# Editing a minibinder against a TadE/TadG family pilus assembly protein

Target, a TadE/TadG family type IV pilus assembly protein from Sphingomonadaceae: MGLKPLLAFARDSRGAAAAEMALVTPLLLGLMLSAFELGKYFMDEHVVAKAVRDSARYAARRSFSDFVDGGGNCAVDNDVQTKARNIARTGQIADGGTARLGYWTDPATIAVSVACDTSGSYTGIYTGNAAGAPVVTVSASVPYMPLLGSIGLDTGGMVLNAQSQAAVTGI

Starting minibinder, 66 residues: YYKFMAEGLREIAKLLPFASPLEKKILKGFFRNVIWDAENAEDPDDPDVQEAKRLAQELLAELEAE

Backbone model:
């Protein structure tokens, strides 16, 4: 570098301060942009976690008959699946709601399943249906869209995962 | 978070005169993404979301005017 003679006098000028800021600026920007990305990731994860909890609560309040098919098998009714996915993704049971996250456009990212206890010790409300008490699981795996991704920086392949379980109560 | 983002955007504004052309190009893309994110936030009318959006729009306009 041909700047050595000028640097010998630079302590008396503002040129050294400007050069120092030019060296520090990439580090500060890198740290600040990284902090924004990390904060966004955790904020969006929190949204997905709340979404699946809300959905599981909805599904758990559905009638016991919605968890038994026509053959007496343990299954989730298609209407319950559709509405649970809508509540998770949009916060409303009706189709056409606005997504909780702008990039969360695919309902297939949300899975609704049920497990029924078939031990046979239950009576009353389960006598005419599938054996046992249904437990609904709602889970989501949402591809995260990074703030930095569209500027050529690849934070690639990050997924927001959440799961919530609730016992069906029919209330 | 949007409150912290707004404060960070104000600090980025102080760094812009020292940013290289490459860094400015990266920041333009980032500001566009912040604006999109704010418009698609769960509560886009939140004052903190709106302030972050306003700052990103202002900074993007400054960079595009150069």
């Amino acid at each position: 570098m041909g700047l050595k003679p000028l640097l010998a006098f630079a302590r008396d000028s503002r040129g050294a301060a400007a050069a120092e800021m030019a060296l520090v600026t990439p580090l500060l920007l890198g740290l600040m942009l990284s902090a924004f990305e990390l904060g966004k990731y955790f904020m969006d994860e929190h949204v997905v976690a709340k979404a699946v909890r809300d959905s599981a609560r909805y599904a758990a309040r559905r009638s016991f008959s919605d968890f038994v098919d026509g053959g007496g098998n343990c299954a989730v009714d298609n209407d319950v699946q559709t509405k649970a996915r809508n509540i998770a993704r949009t916060g409303q049971i009706a189709d056409g709601g606005t997504a909780r996250l702008g990039y969360w456009t695919d309902p297939a990212t949300i899975a609704v399943s049920v497990a029924c206890d078939t031990s046979g010790s239950y009576t009353g409300i389960y006598t005419g249906n599938a054996a046992g008490a249904p437990v609904v699981t709602v889970s989501a795996s949402v591809p995260y869209m990074p703030l930095l991704g569209s500027i050529g920086l690849d934070t690639g392949g990050m997924v927001l995962n959440a799961q919530s379980q609730a016992a069906v109560t029919g209330i | 978070y949007y409150k912290f983002m707004a404060e960070g955007l104000r600090e980025i504004a102080k760094l812009l005169p020292f940013a290289s052309p490459l860094e400015k190009k990266i920041l333009k893309g980032f500001f566009r993404n912040v604006i999109w994110d704010a418009e698609n936030a769960e509560d886009p009318d939140d004052p903190d979301v709106q302030e972050a959006k306003r700052l990103a729009q202002e900074l993007l306009a400054e960079l595009e005017a150069e």

Two binder helices lie along a largely nonpolar helical stretch of the target, from Met21 to Met43, which includes the charged Lys40. The second binder helix also reaches target loops around Gly102 and from Met145 to Ile151. All structures and outcomes here are computed predictions, with no experimental test behind them. Each design is made from, and compared with, the parent sequence, meaning the best so far.

## Design 1: Glu11Asn, Leu15Lys, Glu42Ser

Introduced into the binder, Glu11Asn, Leu15Lys and Glu42Ser give a predicted affinity that is severely compromised. In the parent's first helix, Glu11 rests on target Met32 and Leu15 on target Leu28 and Leu29, while loop residue Glu42 grazes target Arg100. The variant cannot be placed reliably, so its contacts are unknown. A lysine charge facing two leucines is a plausible cause, though the edits are not separated.

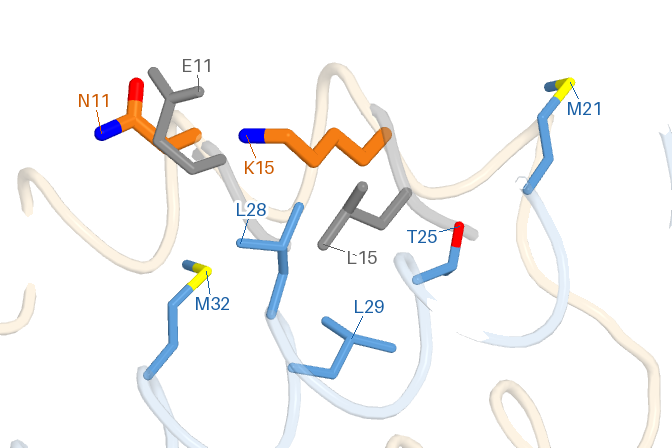
Leu15Lys and Glu11Asn, with old side chains in gray, new ones in orange, and target residues including Leu28, Leu29 and Met32 in blue. Dashes in these pictures mark polar contacts in a single prediction; only those that persist from model to model count as bonds in the text.

## Design 2: Leu9Phe, Ile12Leu

Following Leu9Phe and Ile12Leu, predicted binding to the target is enhanced. Both sit in the binder's first helix. Leu9 only brushes target Phe36, whereas Phe9 packs against it, and Leu12 covers target Leu29 and Met32 as isoleucine does. Elsewhere, binder Val34 meets target Leu147, and binder Asn33 loses a hydrogen bond to target Ser150. The larger ring may fill space beside Phe36, but the gain belongs to the pair, and both edits are carried forward.

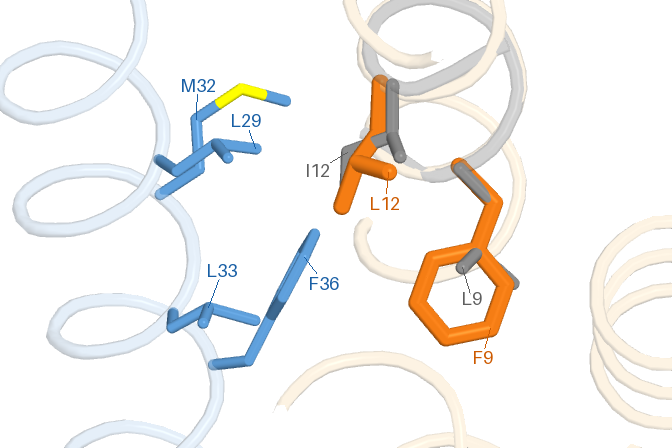
Ile12Leu and Leu9Phe beside target Leu29, Met32, Leu33 and Phe36.

## Design 3: Tyr2Val, Leu27Ile, Asn40Ser

By the model's reckoning, the variant with Tyr2Val, Leu27Ile and Asn40Ser is a weaker binder than the parent sequence. Val2 hardly reaches target Met43, on which the tyrosine rests. In the second helix, Ile27 keeps target Leu29 but gives up Leu33, and Ser40 only skims target Ala99 and Gly102, where asparagine sits against Gly102. Binder Tyr1 gains a hydrogen bond to the target Lys40 backbone, but both it and binder Phe4 lose packing on target Phe36. Thinner coverage at several places probably adds up.

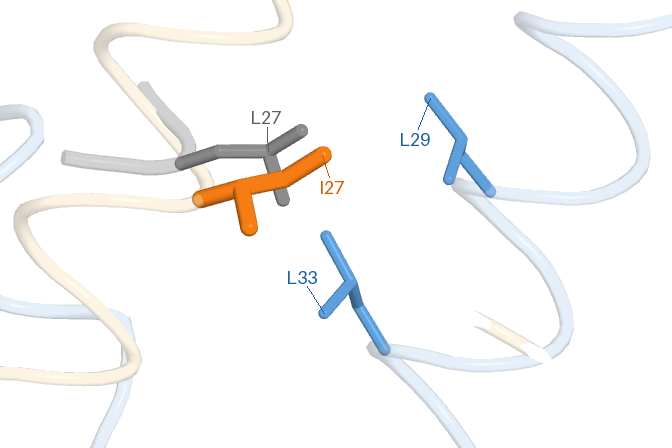
Leu27Ile with target Leu29 and Leu33.

## Design 4: Phe9Tyr, Phe30Leu, Asn40Lys

Together, Phe9Tyr, Phe30Leu and Asn40Lys give a much lower computed affinity, and no dependable bound structure emerges. In the parent, Phe30 extends from the second helix among target Leu33, Phe36, Leu147 and Leu148, bridging helix and loop. Leucine may underfill that space. The hydroxyl added near target Phe36 and the charge added near target Gly102 could also contribute.

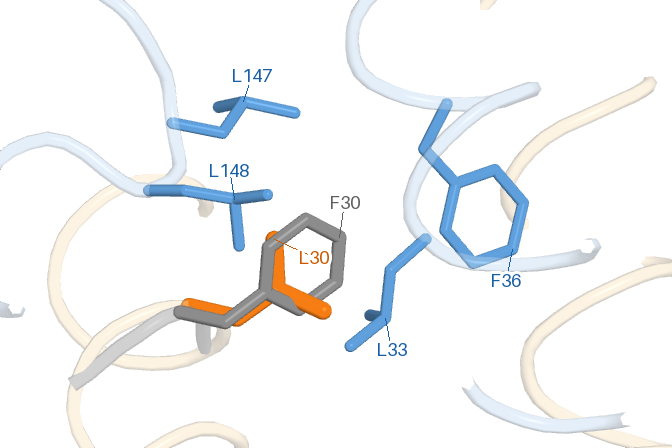
Phe30Leu among target Leu33, Phe36, Leu147 and Leu148.

## Design 5: Tyr2Leu, Leu15Ala, Asp37Glu

Following Tyr2Leu, Leu15Ala and Asp37Glu, modelled binding is sharply reduced. Binder position 2 loses its hold on target Met43, and position 15 on target Leu28 and Leu29. Binder Leu12 also leaves Leu29. In the second helix, Glu37 preserves the aspartate's salt bridge with target Lys40 but no longer leans on target Leu147. Since the charge pair survives, lost nonpolar packing is the likelier explanation.

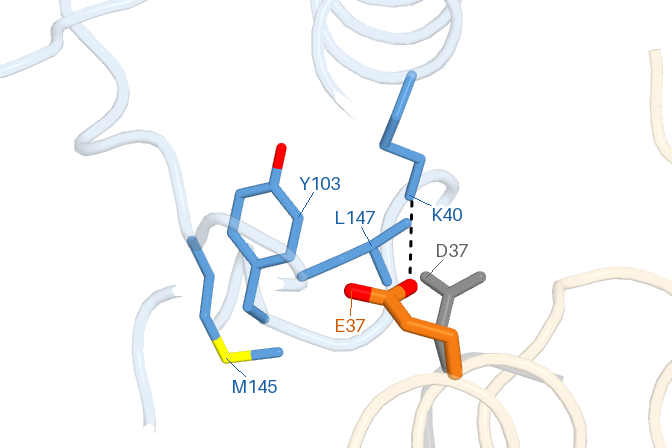
Asp37Glu near target Lys40, Tyr103, Met145 and Leu147.

## Design 6: Phe18Glu

The model rates the Phe18Glu variant a weaker binder than the parent sequence. Phe18, in the binder's first helix, lies across target Ala18, Met21 and Thr25 at one end of the site. Glutamate makes only glancing contact with Met21 and Thr25. This mostly nonpolar patch appears to suit a broad ring better than a carboxylate, for which it offers no countercharge.

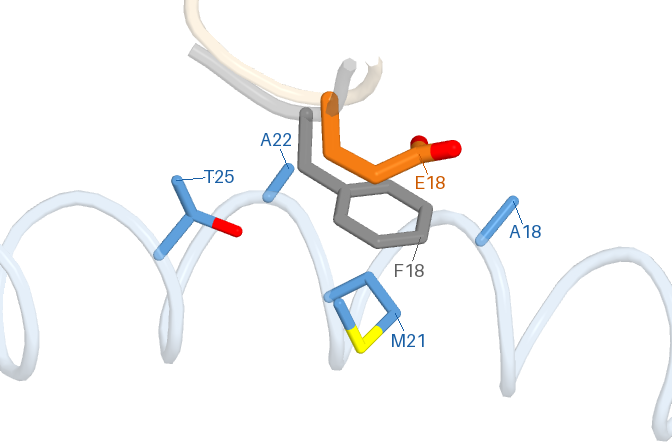
Phe18Glu beside target Ala18, Met21, Ala22 and Thr25.

## Design 7: Asp37Gln

Introduced into the binder, Asp37Gln lowers the predicted affinity. The salt bridge to target Lys40 becomes a hydrogen bond from a neutral amide. Glutamine still touches target Leu147 and adds a hydrogen bond to the target Met145 backbone, while binder Phe18 slips off target Ala18 and binder Asn40 off target Gly102. The new bonds do not compensate, which suggests that the negative charge itself matters.

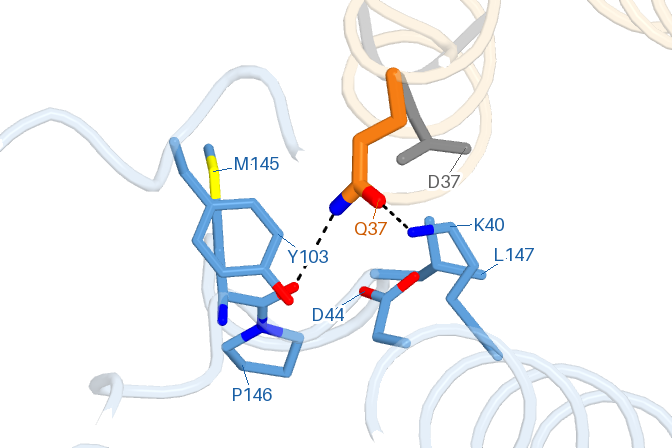
Asp37Gln with nearby target residues, including Lys40, Met145 and Leu147.

## Design 8: Phe9Tyr, Glu23Lys, Leu27Tyr

After Phe9Tyr, Glu23Lys and Leu27Tyr, binding is predicted to fall steeply, and the variant's placement is uncertain. In the parent, Phe9 meets target Phe36, Glu23 lies on target Pro26 and Leu29, and Leu27 on target Leu29 and Leu33. Tyrosine may be too bulky or too polar for these surfaces. Phe9Tyr also appears in design 4, which makes its hydroxyl a suspect, but neither design isolates it.

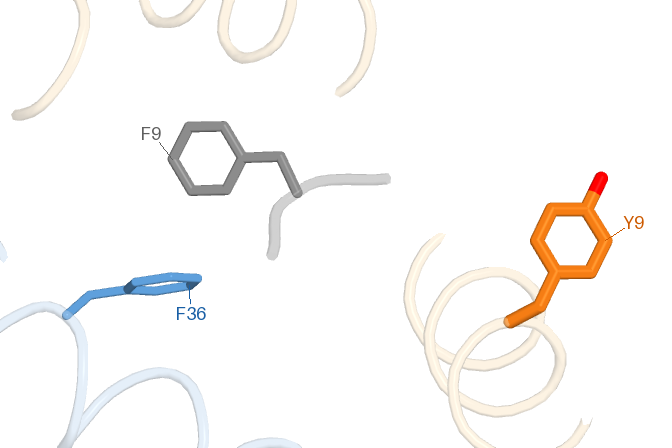
Phe9Tyr next to target Phe36, with the variant overlaid on the parent's pose.

## Design 9: Met5Leu, Phe18Ile, Glu42Tyr

By the model's estimate, the variant with Met5Leu, Phe18Ile and Glu42Tyr binds more weakly than the parent sequence. Leu5, in the first helix, keeps the methionine's contact with target Phe36, and Tyr42 lies against target Arg100 more fully than glutamate does. Ile18 holds target Met21 and Thr25 but misses Ala18. Its shorter reach is a possible cause, consistent with the preference for a ring suggested by design 6.

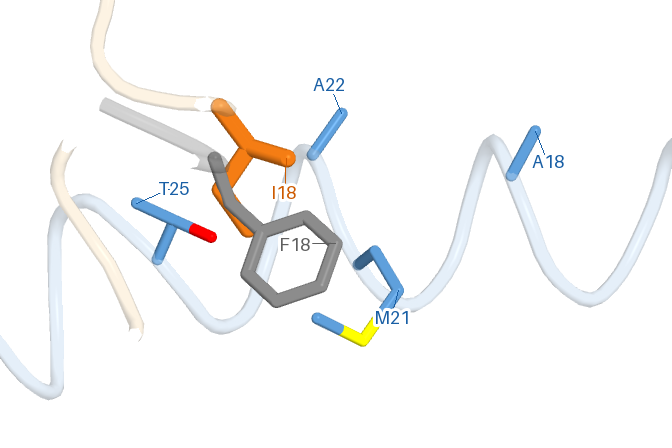
Phe18Ile beside target Ala18, Met21, Ala22 and Thr25.

## Design 10: Tyr1Leu, Tyr2Phe, Phe18Leu

In combination, Tyr1Leu, Tyr2Phe and Phe18Leu give an expected affinity that is compromised. At the binder's N-terminus, Tyr1 hydrogen bonds to the target Phe36 backbone and nestles against Phe36, Gly39, Lys40 and Met43. Leucine has no hydroxyl to offer and retains only Gly39 and Lys40. Binder Phe2 disengages from target Met43, and Leu18 touches only target Met21. Packing shifts elsewhere too, but loosening at both ends of the first helix could account for the result.

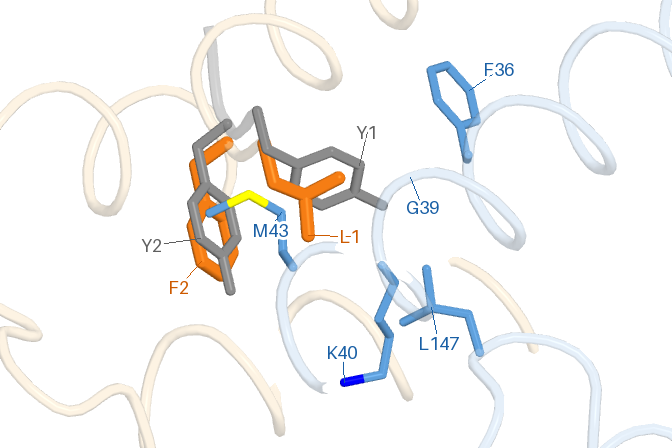
Tyr1Leu and Tyr2Phe near target Phe36, Gly39, Lys40 and Met43.

## Design 11: Glu42Lys

Following Glu42Lys, computed binding to the target is enhanced. Glutamate in this binder loop scarcely meets target Arg100. Lysine packs along it and hydrogen bonds to the backbone of target Thr90 and Thr98. Charge alone would argue against lysine beside arginine, but its long chain seems to deliver the amine to backbone carbonyls. The gain comes despite some lost packing at binder Tyr1, Asp37 and Asn40, and Lys42 joins the parent sequence.

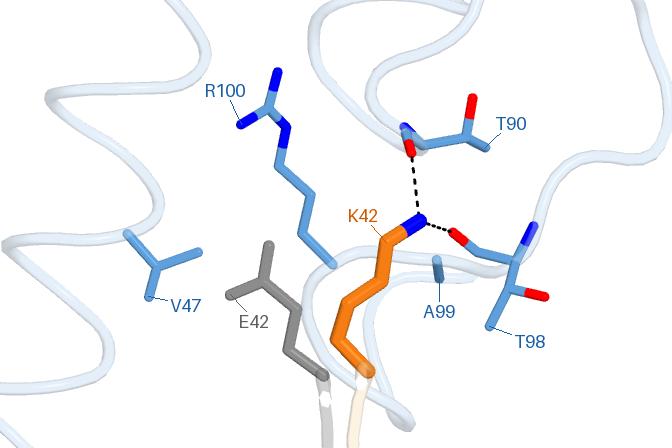
Glu42Lys with target Thr90, Thr98, Ala99 and Arg100.

## Design 12: Glu11Asp, Phe30Tyr

The model judges the variant with Glu11Asp and Phe30Tyr a far weaker binder than the parent sequence. The contacts do not explain this. Binder position 11 stays marginal against target Met32, Tyr30 keeps target Leu33, Phe36, Leu147 and Leu148, and the binder Gly29 backbone even gains a hydrogen bond to target Ser150. One possibility is the cost of burying a hydroxyl among nonpolar side chains. Another is that aspartate supports the first helix less well than glutamate.

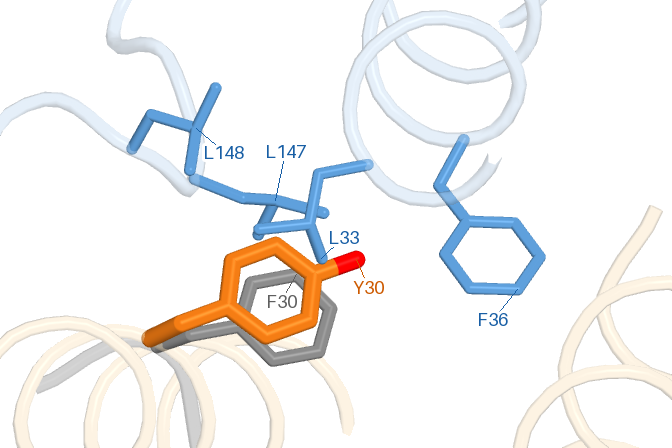
Phe30Tyr among target Leu33, Phe36, Leu147 and Leu148.

## Design 13: Leu22Ala, Glu23Leu, Ala41Met

Introduced into the binder, Leu22Ala, Glu23Leu and Ala41Met give an improved predicted affinity. Position 22 in the second helix and position 41 in the following loop make no lasting target contact before or after. Leu23 takes over the glutamate's place on target Pro26 and Leu29, while binder Tyr1 regains packing on target Phe36 and binder Leu27 leaves Leu29. Replacing a charge with hydrocarbon on a nonpolar patch is the simplest reading, though it is not isolated. All three edits are carried forward.

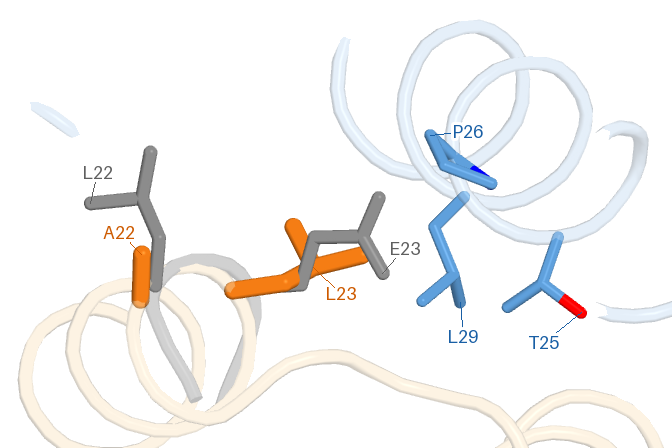
Glu23Leu and Leu22Ala shown with target Thr25, Pro26 and Leu29.

## Design 14: Tyr1Trp

Following Tyr1Trp, predicted binding is greatly reduced. Like tyrosine, tryptophan hydrogen bonds to the target Phe36 backbone and touches Phe36, Gly39, Lys40 and Met43, so the contacts leave the drop unexplained. The larger indole may fit less comfortably over the shallow surface at Gly39, or make its hydrogen bond with poorer geometry.

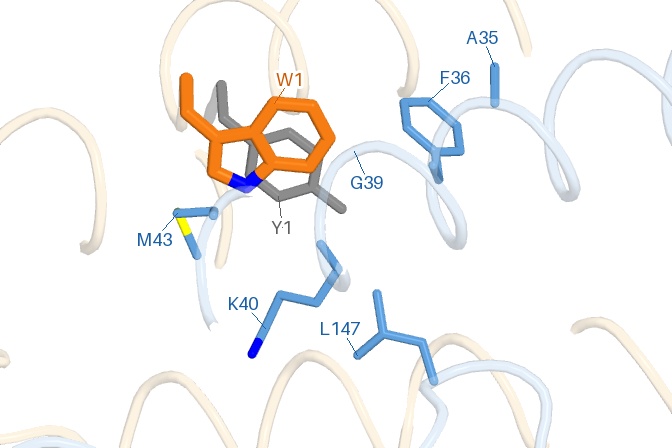
Tyr1Trp beside target Phe36, Gly39, Lys40 and Met43.

## Design 15: Leu23Ile

By the model's reckoning, the Leu23Ile variant is about as good a binder as the parent sequence. Isoleucine stays on target Pro26 and lets go of Leu29 at no clear cost. Nonpolar character may therefore matter more than exact shape at this position. The parent keeps Leu23.

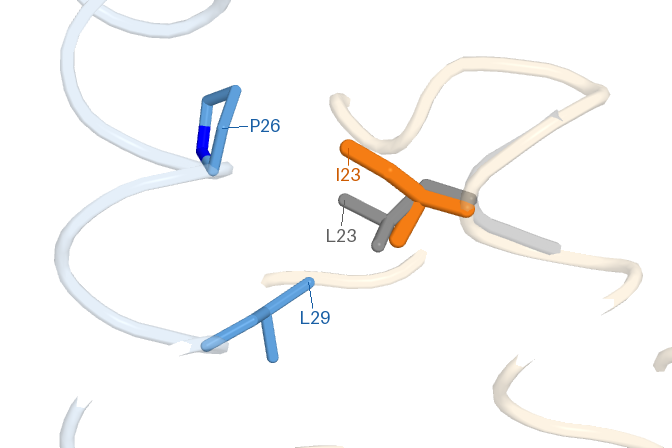
Leu23Ile with target Pro26 and Leu29.

## Design 16: Ile26Trp, Lys42Asp

Together, Ile26Trp and Lys42Asp give a modelled affinity that is severely compromised. Ile26, in the binder's second helix, rests on target Ile151, while the larger tryptophan finds no stable partner. Asp42 still touches target Arg100, but its side chain cannot donate the lysine's hydrogen bonds to the backbone of target Thr90 and Thr98. Either loss, or both, could be responsible.

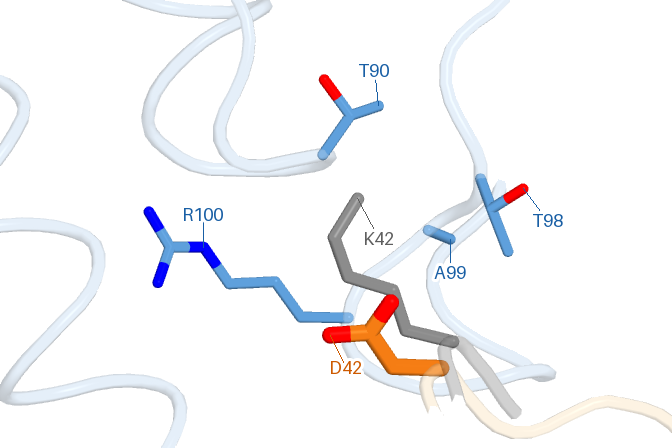
Lys42Asp near target Thr90, Thr98, Ala99 and Arg100.

## Design 17: Leu12Arg, Leu15Arg

After Leu12Arg and Leu15Arg, binding is expected to be far weaker, and the model finds no trustworthy arrangement of the complex. The parent's two leucines, about a helical turn apart, cover target Leu28, Leu29 and Met32. Arginines there would presumably have to shed water with no acidic partner in return. Design 1, which also puts a charge at binder position 15, fares similarly.

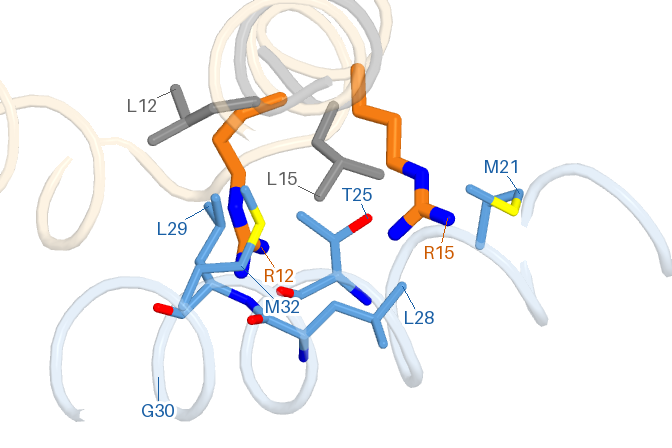
Leu12Arg and Leu15Arg overlaid on the parent's pose, near target Leu28, Leu29 and Met32.

## Design 18: Met5Ile, Leu12Ile

The model rates the variant with Met5Ile and Leu12Ile about as good a binder as the parent sequence. Ile5 keeps the contact with target Phe36, and Ile12 those with target Leu29 and Met32. Restoring the original isoleucine at position 12 without clear loss hints that Phe9 drives the gain in design 2, although Met5Ile could mask a difference. Neither edit is retained.

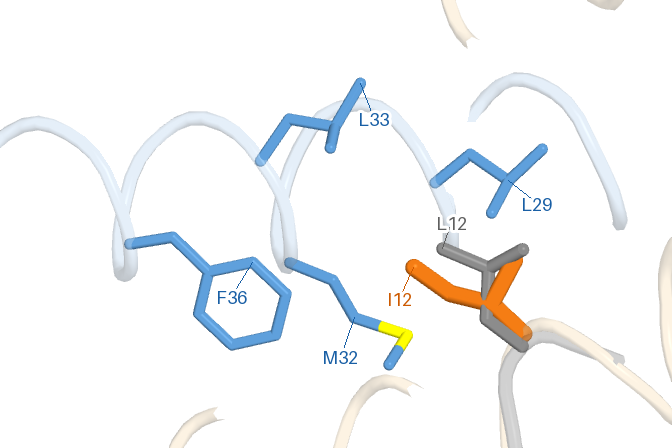
Leu12Ile beside target Leu29, Met32, Leu33 and Phe36.

## The final design

The best overall is design 13: YYKFMAEGFRELAKLLPFASPALKKILKGFFRNVIWDAENMKDPDDPDVQEAKRLAQELLAELEAE

It carries Leu9Phe, Ile12Leu, Leu22Ala, Glu23Leu, Ala41Met and Glu42Lys. It is predicted to bind far better than the starting design, and its interface is modelled with confidence.

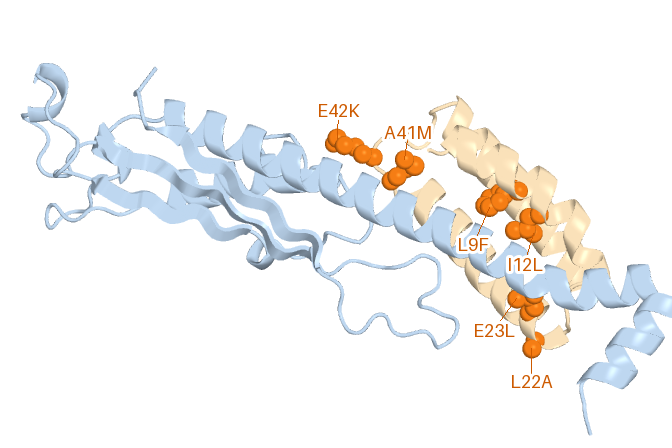
The final complex, with the target in pale blue, the binder in pale orange and side chains that differ from the start as orange spheres.

## What this target wants from a binder

The predictions favor a continuous nonpolar face along the target helix. On the binder, that means phenylalanine at position 9 against target Phe36, at 18 over target Met21 and Thr25, and at 30 among target Leu33, Phe36, Leu147 and Leu148. Aliphatic side chains at binder positions 5, 12, 15, 23, 26 and 27 complete the face, with isoleucine tolerated at 23 and jointly at 5 and 12.

They also favor specific polar anchors: binder Tyr1 on the target Phe36 backbone, with Tyr2 covering target Met43; a negative charge at binder position 37 opposite target Lys40; and binder Lys42 reaching the backbone of target Thr90 and Thr98.

Single edits argue against tryptophan at binder position 1, glutamate at 18 and neutral glutamine at 37. Combined edits argue, less directly, against charges at 12 and 15, smaller side chains at 2, 15 and 30, hydroxyls on the rings at 9 and 30, extra bulk at 26 and 27, and aspartate at 42.